# Tuning a nanobody against a bacterial NLI interacting factor-like phosphatase

Target phosphatase: MKAIFLDIDGVLNCDRTPNPRHFPYIVDQTLLARFRKLVEASGAHVVLTSSWRVDPIGLYAARFYEVPFGDICPDMPDEPRRTEILRWLAAHTDCSRYVVIDDEDDELDGLPLFQPSGREGLSSEICNGVLDYLAGKTNRDMRAGLITRVAENIRSAFHRNKD

Starting nanobody (both chains are numbered sequentially): QVQLVESGGGLVQAGGSLRLSCAASGSLPYVDRSGWYRQAPGKQRELVAAIRFKGSPQYADSVKGRFTLSRDNAKNTVYLQMNSLKPEDTAVYYCNVKDAYHYWGQGTQVTVSS

Here is the predicted structure of the unmutated complex.
Amino acid sequence: MKAIFLDIDGVLNCDRTPNPRHFPYIVDQTLLARFRKLVEASGAHVVLTSSWRVDPIGLYAARFYEVPFGDICPDMPDEPRRTEILRWLAAHTDCSRYVVIDDEDDELDGLPLFQPSGREGLSSEICNGVLDYLAGKTNRDMRAGLITRVAENIRSAFHRNKD
Amino acid sequence: QVQLVESGGGLVQAGGSLRLSCAASGSLPYVDRSGWYRQAPGKQRELVAAIRFKGSPQYADSVKGRFTLSRDNAKNTVYLQMNSLKPEDTAVYYCNVKDAYHYWGQGTQVTVSS
């Protein structure tokens, strides 16, 4: 199988997401719709990495907004997110290919990171890059996240107003 | 309504130390990431140090080994210990706390004289 390790803050919400009621946990429906299309097209298993998963109210909110996750990444206190992801992979040896979608790169060294802008969240360009990678159409150098940086450079060259 | 209050900035000679504090007031039931950014005149704001909900702090290369990020979750407070300060560390330092949104302090001036 193929897996997507999904963060929520800065991915399925962003600084532009309306929150007039000041709820602590919110999802942007436009970004969620984009993510659902990615899941449908890729057929990937979604594993939640968000800190929402360690708070019962946060996990309830993820379910309430219908974030399409089928599993939750192990919560390992005092361990970096990289270790939690690798623990899940060690327990799921049938996972042949995976990506990490997270707006921050903290503690994700050497993993296939696709990094949205936290100002705008999950873009169509990131989704297309993830689809191509999971289909085996691209190769990613784990040292530098090269595919993500190339996609960002191409986006900047063609879409000067876009983040 | 969440407000961030920074303190500890000021004027210091090169080689000196400062400790910045950022206290969150109001209701903040969830913190995904917190840290410090800085902006020198005419430059873009840059990350100095940050920490996720758990795990180890991450630092900009220019401050590694000199700066230490810590937090006191009981006080909703984030600290930046700045040692071996250099003139190029002169900037306005901004506290940042994140949930779905980024909350920013008003900034505290750090000036390092040679």
């Amino acid at each position: 199988m193929k897996a997507i390790f999904l963060d929520i803050d800065g991915v399925l919400n962003c600084d532009r997401t309306p929150n007039p009621r000041h709820f602590p946990y919110i999802v942007d429906q436009t970004l969620l719709a984009r993510f659902r299309k990615l899941v449908e097209a890729s057929g990937a298993h979604v594993v939640l990495t968000s800190s929402w998963r360690v708070d019962p109210i946060g996990l309830y909110a993820a379910r309430f907004y219908e974030v399409p996750f089928g599993d939750i990444c192990p919560d390992m206190p005092d361990e970096p997110r990289r270790t939690e992801i690798l623990r899940w992979l060690a327990a799921h040896t049938d996972c042949s290919r995976y990506v990490v979608i997270d707006d921050e790169d903290d503690e994700l060294d050497g993993l296939p990171l696709f990094q949205p802008s936290g100002r705008e969240g999950l873009s169509s360009e990131i989704c297309n890059g993830v689809l191509d990678y999971l289909a085996g159409k691209t190769n990613r150098d784990m040292r530098a996240g090269l595919i993500t940086r190339v996609a960002e450079n191409i986006r900047s060259a063609f879409h000067r107003n876009k983040d | 309504q969440v407000q961030l209050v920074e303190s500890g900035g000021g004027l210091v000679q090169a080689g000196g130390s400062l400790r910045l504090s950022c206290a969150a007031s109001g209701s903040l039931p969830y913190v995904d990431r917190s840290g410090w950014y800085r902006q020198a005149p005419g430059k873009q704001r840059e990350l100095v140090a940050a920490i996720r909900f758990k795990g180890s702090p991450q630092y900009a290369d220019s401050v590694k080994g000199r700066f230490t990020l810590s937090r006191d979750n009981a006080k909703n407070t984030v600290y930046l210990q700045m040692n071996s300060l250099k003139p190029e560390d002169t900037a306005v330092y901004y506290c940042n706390v994140k949930d779905a949104y980024h909350y920013w302090g008003q900034g505290t001036q750090v000036t390092v004289s040679s």

All structures and binding effects here are model predictions, so experiments might show something different.

## Step 1: K98H

The starting nanobody is the first working design. Its K98, in CDR3, rests against target D9 and forms salt bridges with target D103 and E104. What's the binding verdict on histidine here?

Result: Unfavorable, with much weaker binding predicted. The variant cannot be placed reliably on the target. Histidine is shorter and mostly neutral, so it probably cannot serve this acidic cluster as lysine does. K98 stays.

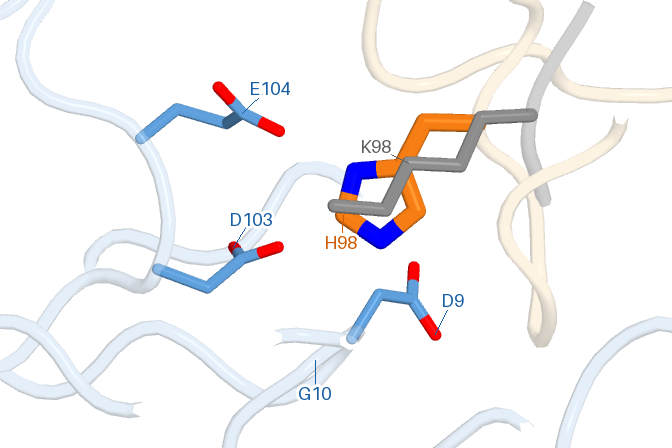
K98H near target D9, D103 and E104, with the old side chain gray, the new one orange and target residues blue. In every panel, a dashed line is a polar contact in that particular model; the text follows the consensus of the predictions, so the two can differ.

## Step 2: S56T/Q58R

In the binder's CDR2, the S56 backbone hydrogen-bonds to target E107, and Q58 lies against target D106. Is weaker binding expected with threonine and arginine in their places?

Result: No, better binding is predicted, and both changes join the working design. T56 makes a backbone-to-backbone hydrogen bond with target P77, and R58 meets target P80 and E107, while binder R52 lets go of target E104 and D106. Added positive charge plausibly suits this acidic loop, but neither change can be credited alone.

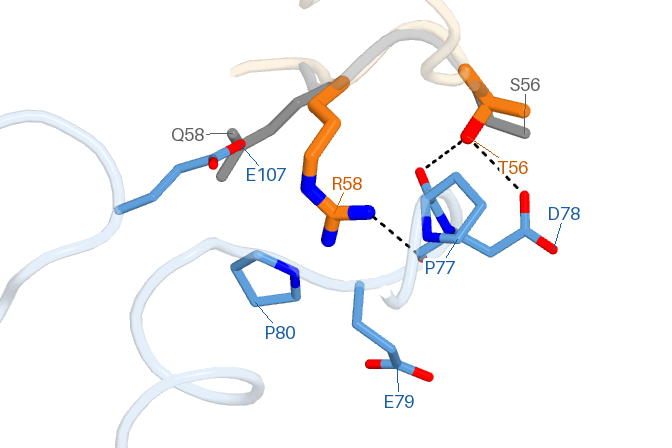
S56T/Q58R near target P77, P80 and E107, with the old binder laid onto the new pose.

## Step 3: R52K/A100V

Binder R52, in CDR2, now forms salt bridges with target E84 and E107. A100, in CDR3, touches target N13 and I26. With lysine and valine substituted, is the design expected to keep, gain or lose binding?

Result: It is expected to lose a great deal, and both changes are dropped. No dependable pose emerges, so contacts cannot show which change is responsible.

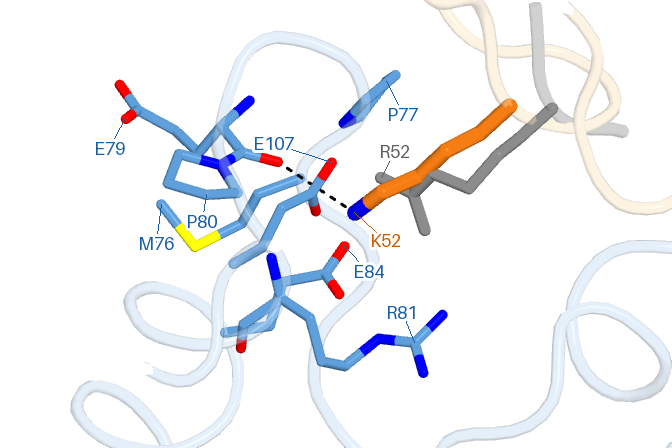
R52K near target E79, R81, E84 and E107.

## Step 4: Y30F

Binder Y30, in CDR1, hydrogen-bonds to target D9 and nestles against target Y25, S51 and W52. How would you rate removing its hydroxyl?

Result: Harmful to predicted binding, so Y30 stays. Phenylalanine retains only the contact with target Y25, suggesting that the hydroxyl both engages the aspartate and seats the ring.

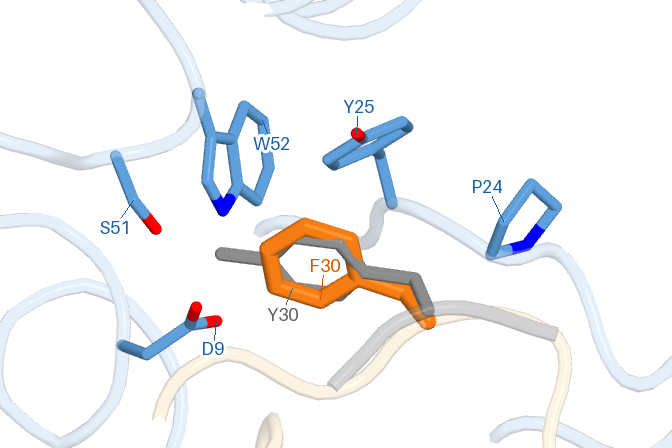
Y30F near target D9, Y25, S51 and W52.

## Step 5: R52H/D99Y

Binder R52 pairs with target E84 and E107, whereas D99, in CDR3, only grazes target D9. Claim: histidine and tyrosine at these positions are predicted to make a better binder. Agree or disagree?

Result: Disagree; predicted binding is far worse, and neither change is kept. The variant has no reliable placement. Losing arginine's charge is a plausible cause, though the bulky tyrosine may contribute.

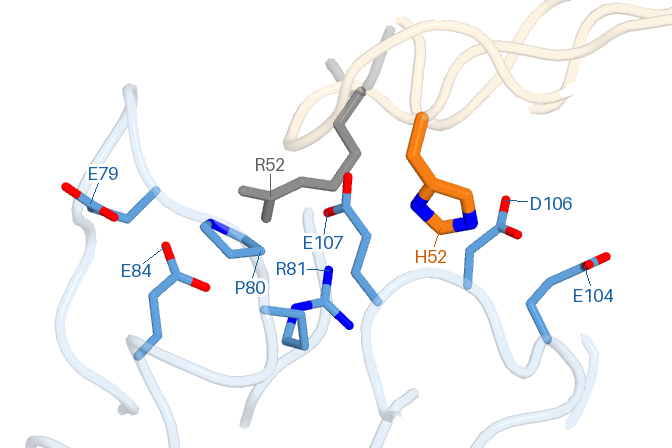
R52H near target R81, E84 and E107.

## Step 6: H102R

Binder H102, in CDR3, touches target G118 and hydrogen-bonds through its backbone to target D15. What's the verdict on arginine here?

Result: Favorable, with stronger binding predicted, and H102R is carried forward. Arginine preserves those contacts, adds salt bridges to target D15 and D103, and hydrogen-bonds to the target G118 backbone. Its long, charged side chain seems well suited to spanning these acidic loops.

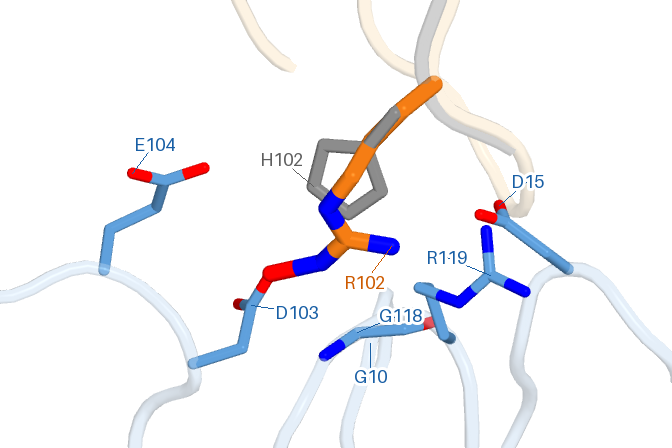
H102R near target D15, D103 and G118.

## Step 7: A100M

The small binder residue A100 sits against target N13 and I26. Is weaker binding expected with methionine?

Result: Yes, weaker binding is predicted, and A100 stays. Methionine also reaches target T17 and N19, but the pose shifts. Binder R102 gains a salt bridge to target E104, while hydrogen bonds from K98 to target D9 and from R102 to target D15 disappear. The extra bulk may push its CDR3 neighbors out of position.

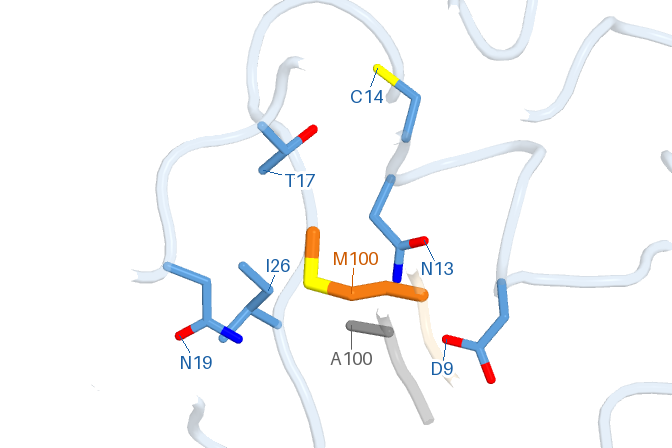
A100M near target N13, T17, N19 and I26.

## Step 8: R52E/R58I

Binder R52 bridges to target E84 and E107 but lies near the like charges of target R53 and R81. Binder R58 touches target P80 and pairs with target E107. With glutamate at 52 and isoleucine at 58, is the design expected to keep, gain or lose binding?

Result: A large loss is predicted, so both arginines stay. E52 pairs with target R81, and I58 touches target D106 and E107. The pose shifts, and binder R102 gains target E104 but loses G118 and its salt bridge to D15. Relieving repulsion apparently cannot repay the combined loss of positive charge on an acidic surface.

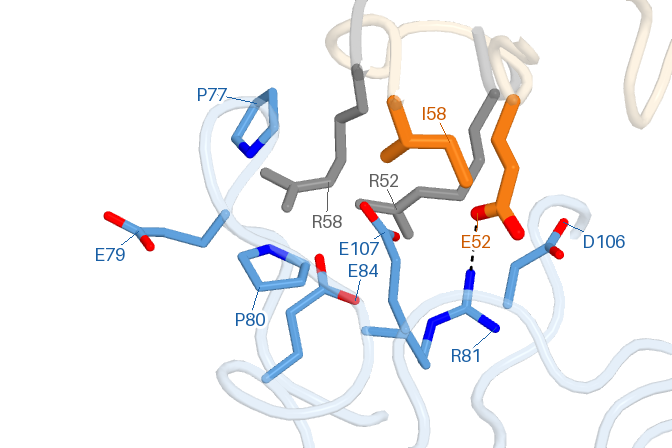
R52E/R58I near target R81, E84, D106 and E107.

## Step 9: R52V

Besides its salt bridges, binder R52 leans on target R81 and hydrogen-bonds to the target E79 backbone. How would you rate valine as the only change?

Result: Very harmful, by prediction, and R52 stays. Valine makes no lasting target contact, and binder Y30, R58 and R102 each lose some contact, although R102 picks up target E104. This isolated change suggests that position 52 needs arginine's reach and polar tip.

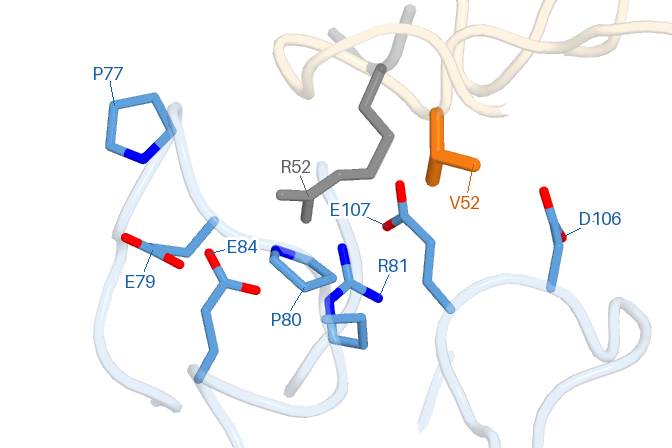
R52V near target E79, R81, E84 and E107.

## Step 10: K54W

In the working design, CDR2 residue K54 only brushes target V54 and P77. Claim: tryptophan here is predicted to make a better binder. Agree or disagree?

Result: Disagree; modelled binding is far worse, so K54 stays. Tryptophan settles against target V54, and binder D32 comes against target D9. That meeting of like charges may be costly, but the contacts do not explain so large a loss.

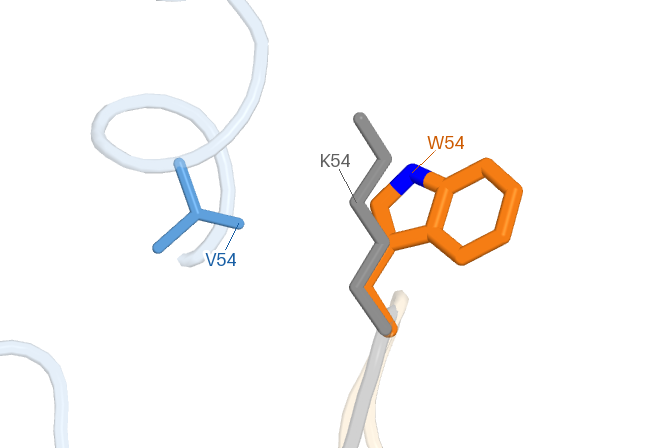
K54W beside target V54.

## Step 11: Y101F

Binder Y101, in CDR3, lies along target C14, D15 and N19 and hydrogen-bonds to the target T17 backbone. What's the verdict on phenylalanine?

Result: Unfavorable, with weaker binding predicted, and Y101 stays. The ring still meets target D15 and N19, but the hydrogen bond and the C14 contact vanish, and binder A100 leaves target I26. The hydroxyl probably anchors this stretch of CDR3.

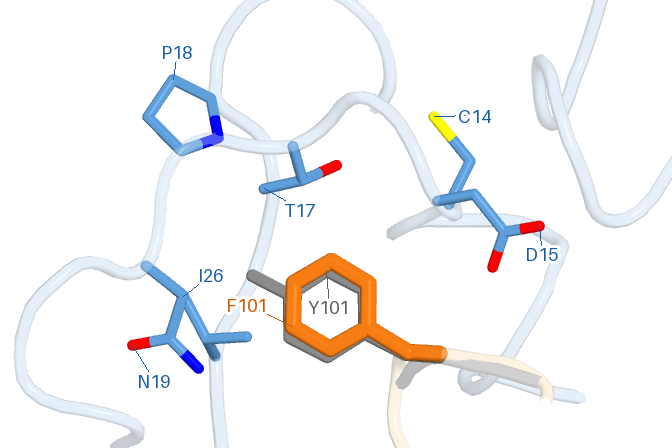
Y101F near target C14, D15, T17 and N19.

## Step 12: T56S/R102H

Binder T56 shares a backbone hydrogen bond with target P77, while R102 engages target D15, D103 and G118. Is weaker binding expected if both revert to their starting residues?

Result: Yes, weaker binding is predicted, and neither reversal is kept. S56 adds a hydrogen bond to target D78. H102 hydrogen-bonds to target D103 and E104 but lacks arginine's salt bridges and G118 contacts. Given step 6, position 102 is the likelier cause.

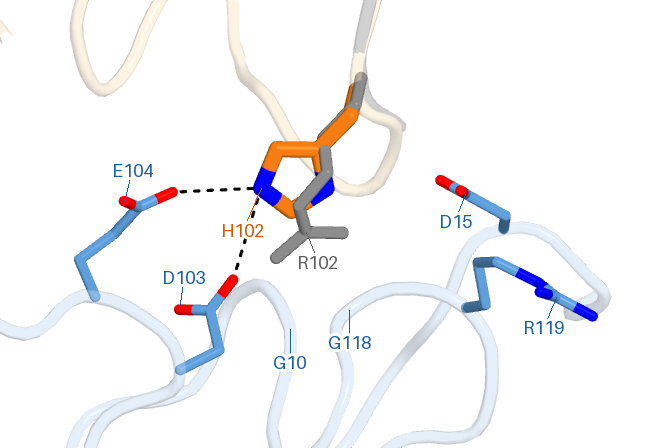
R102H near target D15, D103, E104 and G118.

## Step 13: R102N

Binder R102 uses its side chain to hold target D15, D103 and G118. Is polar, uncharged asparagine expected to keep, gain or lose binding?

Result: It is expected to lose binding, so R102 stays. Only the backbone hydrogen bond to target D15 survives. As with histidine, polarity seems a poor substitute for length and positive charge.

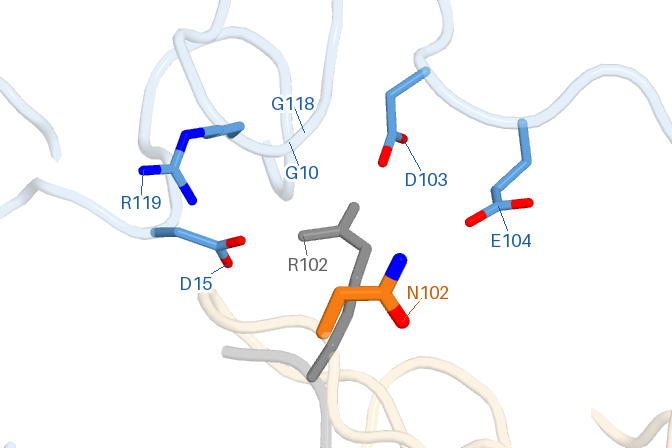
R102N near target D15, D103 and G118.

## Step 14: D32K/K54H

Binder D32, in CDR1, hydrogen-bonds to target S51 close to the acidic target D7 and D9. K54 skims target V54 and P77. How would you rate lysine at 32 with histidine at 54?

Result: Strongly harmful to computed binding, and both are discarded. K32 forms a salt bridge with target D9, and H54 hydrogen-bonds to target D75. However, the pose shifts: binder Y30 loses its hydrogen bond to target D9, and P29 leaves target P24. Lysine may compete with Y30 for the aspartate, but the effects of the two changes cannot be separated.

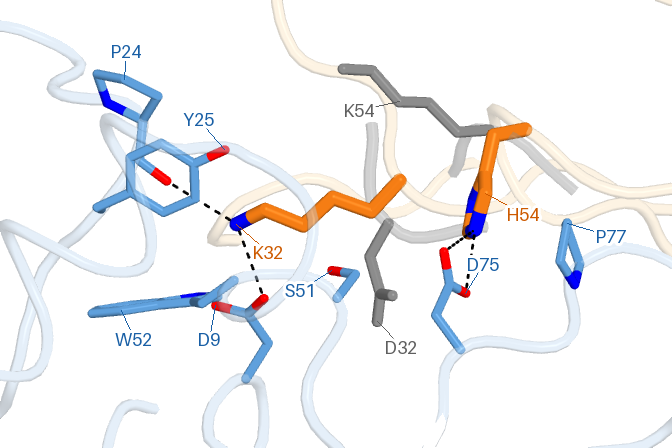
D32K/K54H near target D9, P24, Y25, D75 and P77.

## Step 15: G55R

Binder G55, in CDR2, makes only glancing contact with target P77. Claim: arginine here is predicted to make a better binder. Agree or disagree?

Result: Agree; it is predicted to bind better, and G55R joins the working design. R55 rests on target P77 and forms salt bridges with target D75 and E84, despite nearby target R53. The pose shifts, and binder R52 trades target E79 and E84 for D106. The arginines appear to cover more acidic surface together.

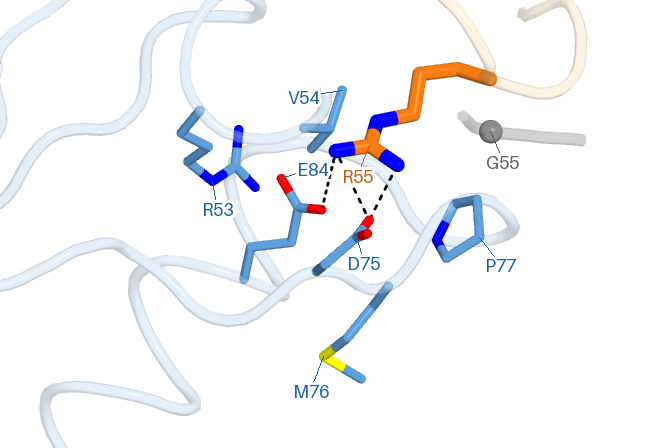
G55R near target R53, D75, P77 and E84.

## Step 16: P29I

Binder P29, in CDR1, sits against target P24. What's the verdict on isoleucine?

Result: Indifferent, with no real change predicted, so P29 stays. Isoleucine also touches target P24, although binder Y30 no longer does. Either nonpolar side chain seems adequate here.

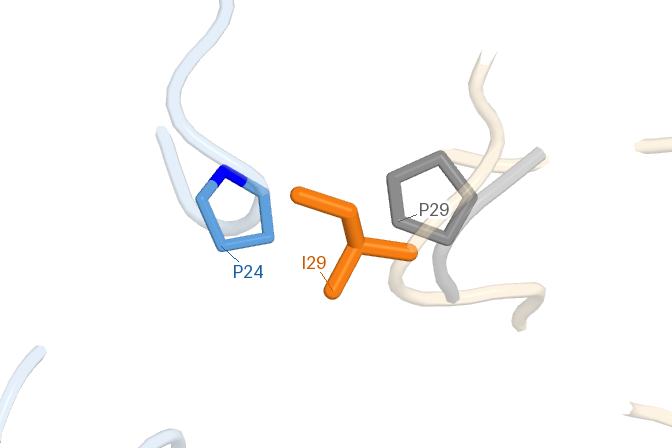
P29I beside target P24.

## Step 17: R52G

Binder R52 now lies against target R81 and bridges to target D106 and E107. Is weaker binding expected with glycine?

Result: Yes, weaker binding is predicted, and R52 stays. Glycine has no persistent target contact, and binder R55 gives up target D75 while approaching target E79 and R81. The loss is milder than with valine, perhaps because R55 partly compensates, although the substitutions also differ.

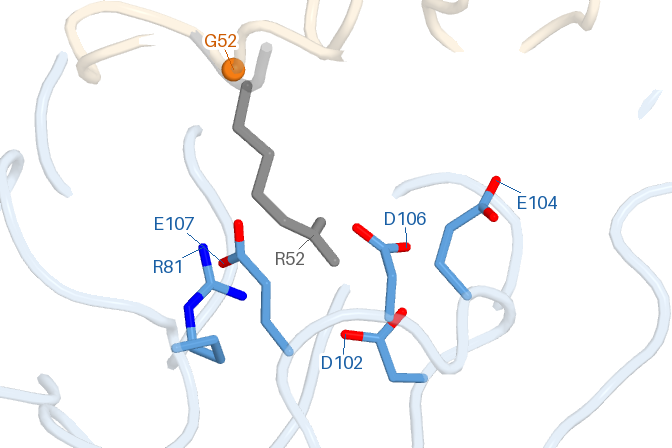
R52G near target R81, D106 and E107.

## Step 18: Y101D

Binder Y101 covers target C14, D15, T17 and N19, hydrogen-bonding to the backbone at T17 and N19. Is the aspartate variant expected to keep, gain or lose binding?

Result: It is predicted to lose binding, so Y101 stays. Aspartate offers only a hydrogen bond to target N19, and binder F53, A100 and R102 also lose contacts. Together with Y101F, this suggests that both ring and hydroxyl matter.

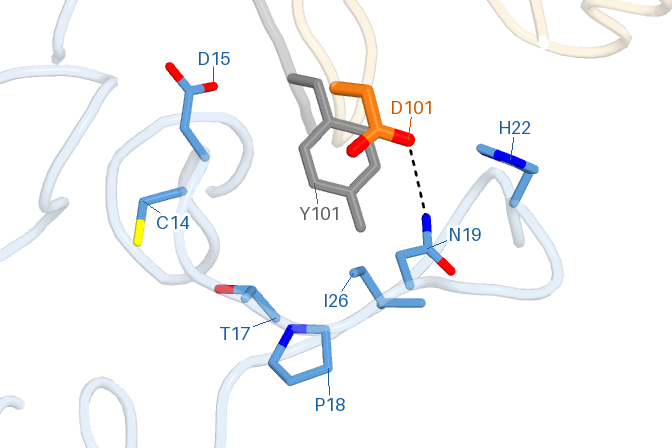
Y101D near target C14, D15, T17 and N19.

## The resulting design

The best design carries G55R/S56T/Q58R/H102R. It is predicted to bind far better than the start, with a confidently modelled interface.

Final sequence: QVQLVESGGGLVQAGGSLRLSCAASGSLPYVDRSGWYRQAPGKQRELVAAIRFKRTPRYADSVKGRFTLSRDNAKNTVYLQMNSLKPEDTAVYYCNVKDAYRYWGQGTQVTVSS

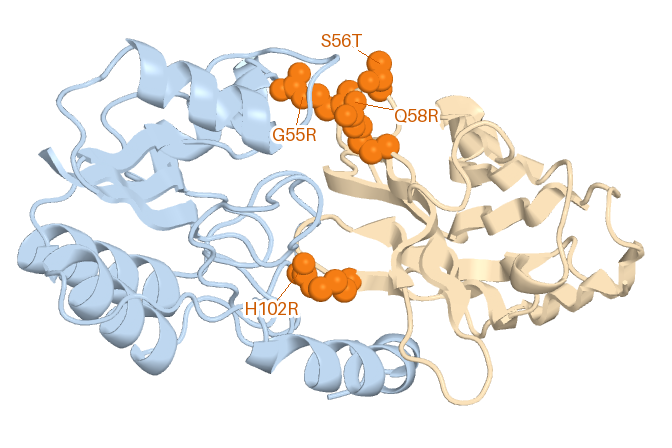
The whole final complex, with the target pale blue, the binder pale orange and the side chains changed by G55R/S56T/Q58R/H102R as orange spheres.

## What this target wants from a binder

The predictions favor long, positive side chains facing the target's acidic patches. In CDR2, R52 pairs with target D106 and E107, and R55 with target D75 and E84. In CDR3, K98 pairs with target D103 and E104, and R102 with target D15 and D103. Binder T56 and R58 are favored as a pair. Binder R33 also forms salt bridges, and F53 adds packing, though neither is tested.

The predictions also favor tyrosines at binder positions 30 and 101, where ring packing combines with hydrogen bonding, and a small residue at 100. Position 29 accepts proline or isoleucine.

They argue against shortening or neutralizing the side chains at binder positions 52, 98 and 102, removing either tyrosine hydroxyl, or adding bulk at 54 or 100. A new contact or salt bridge is not enough to improve predicted binding, so weigh each against what the rest of the interface gives up.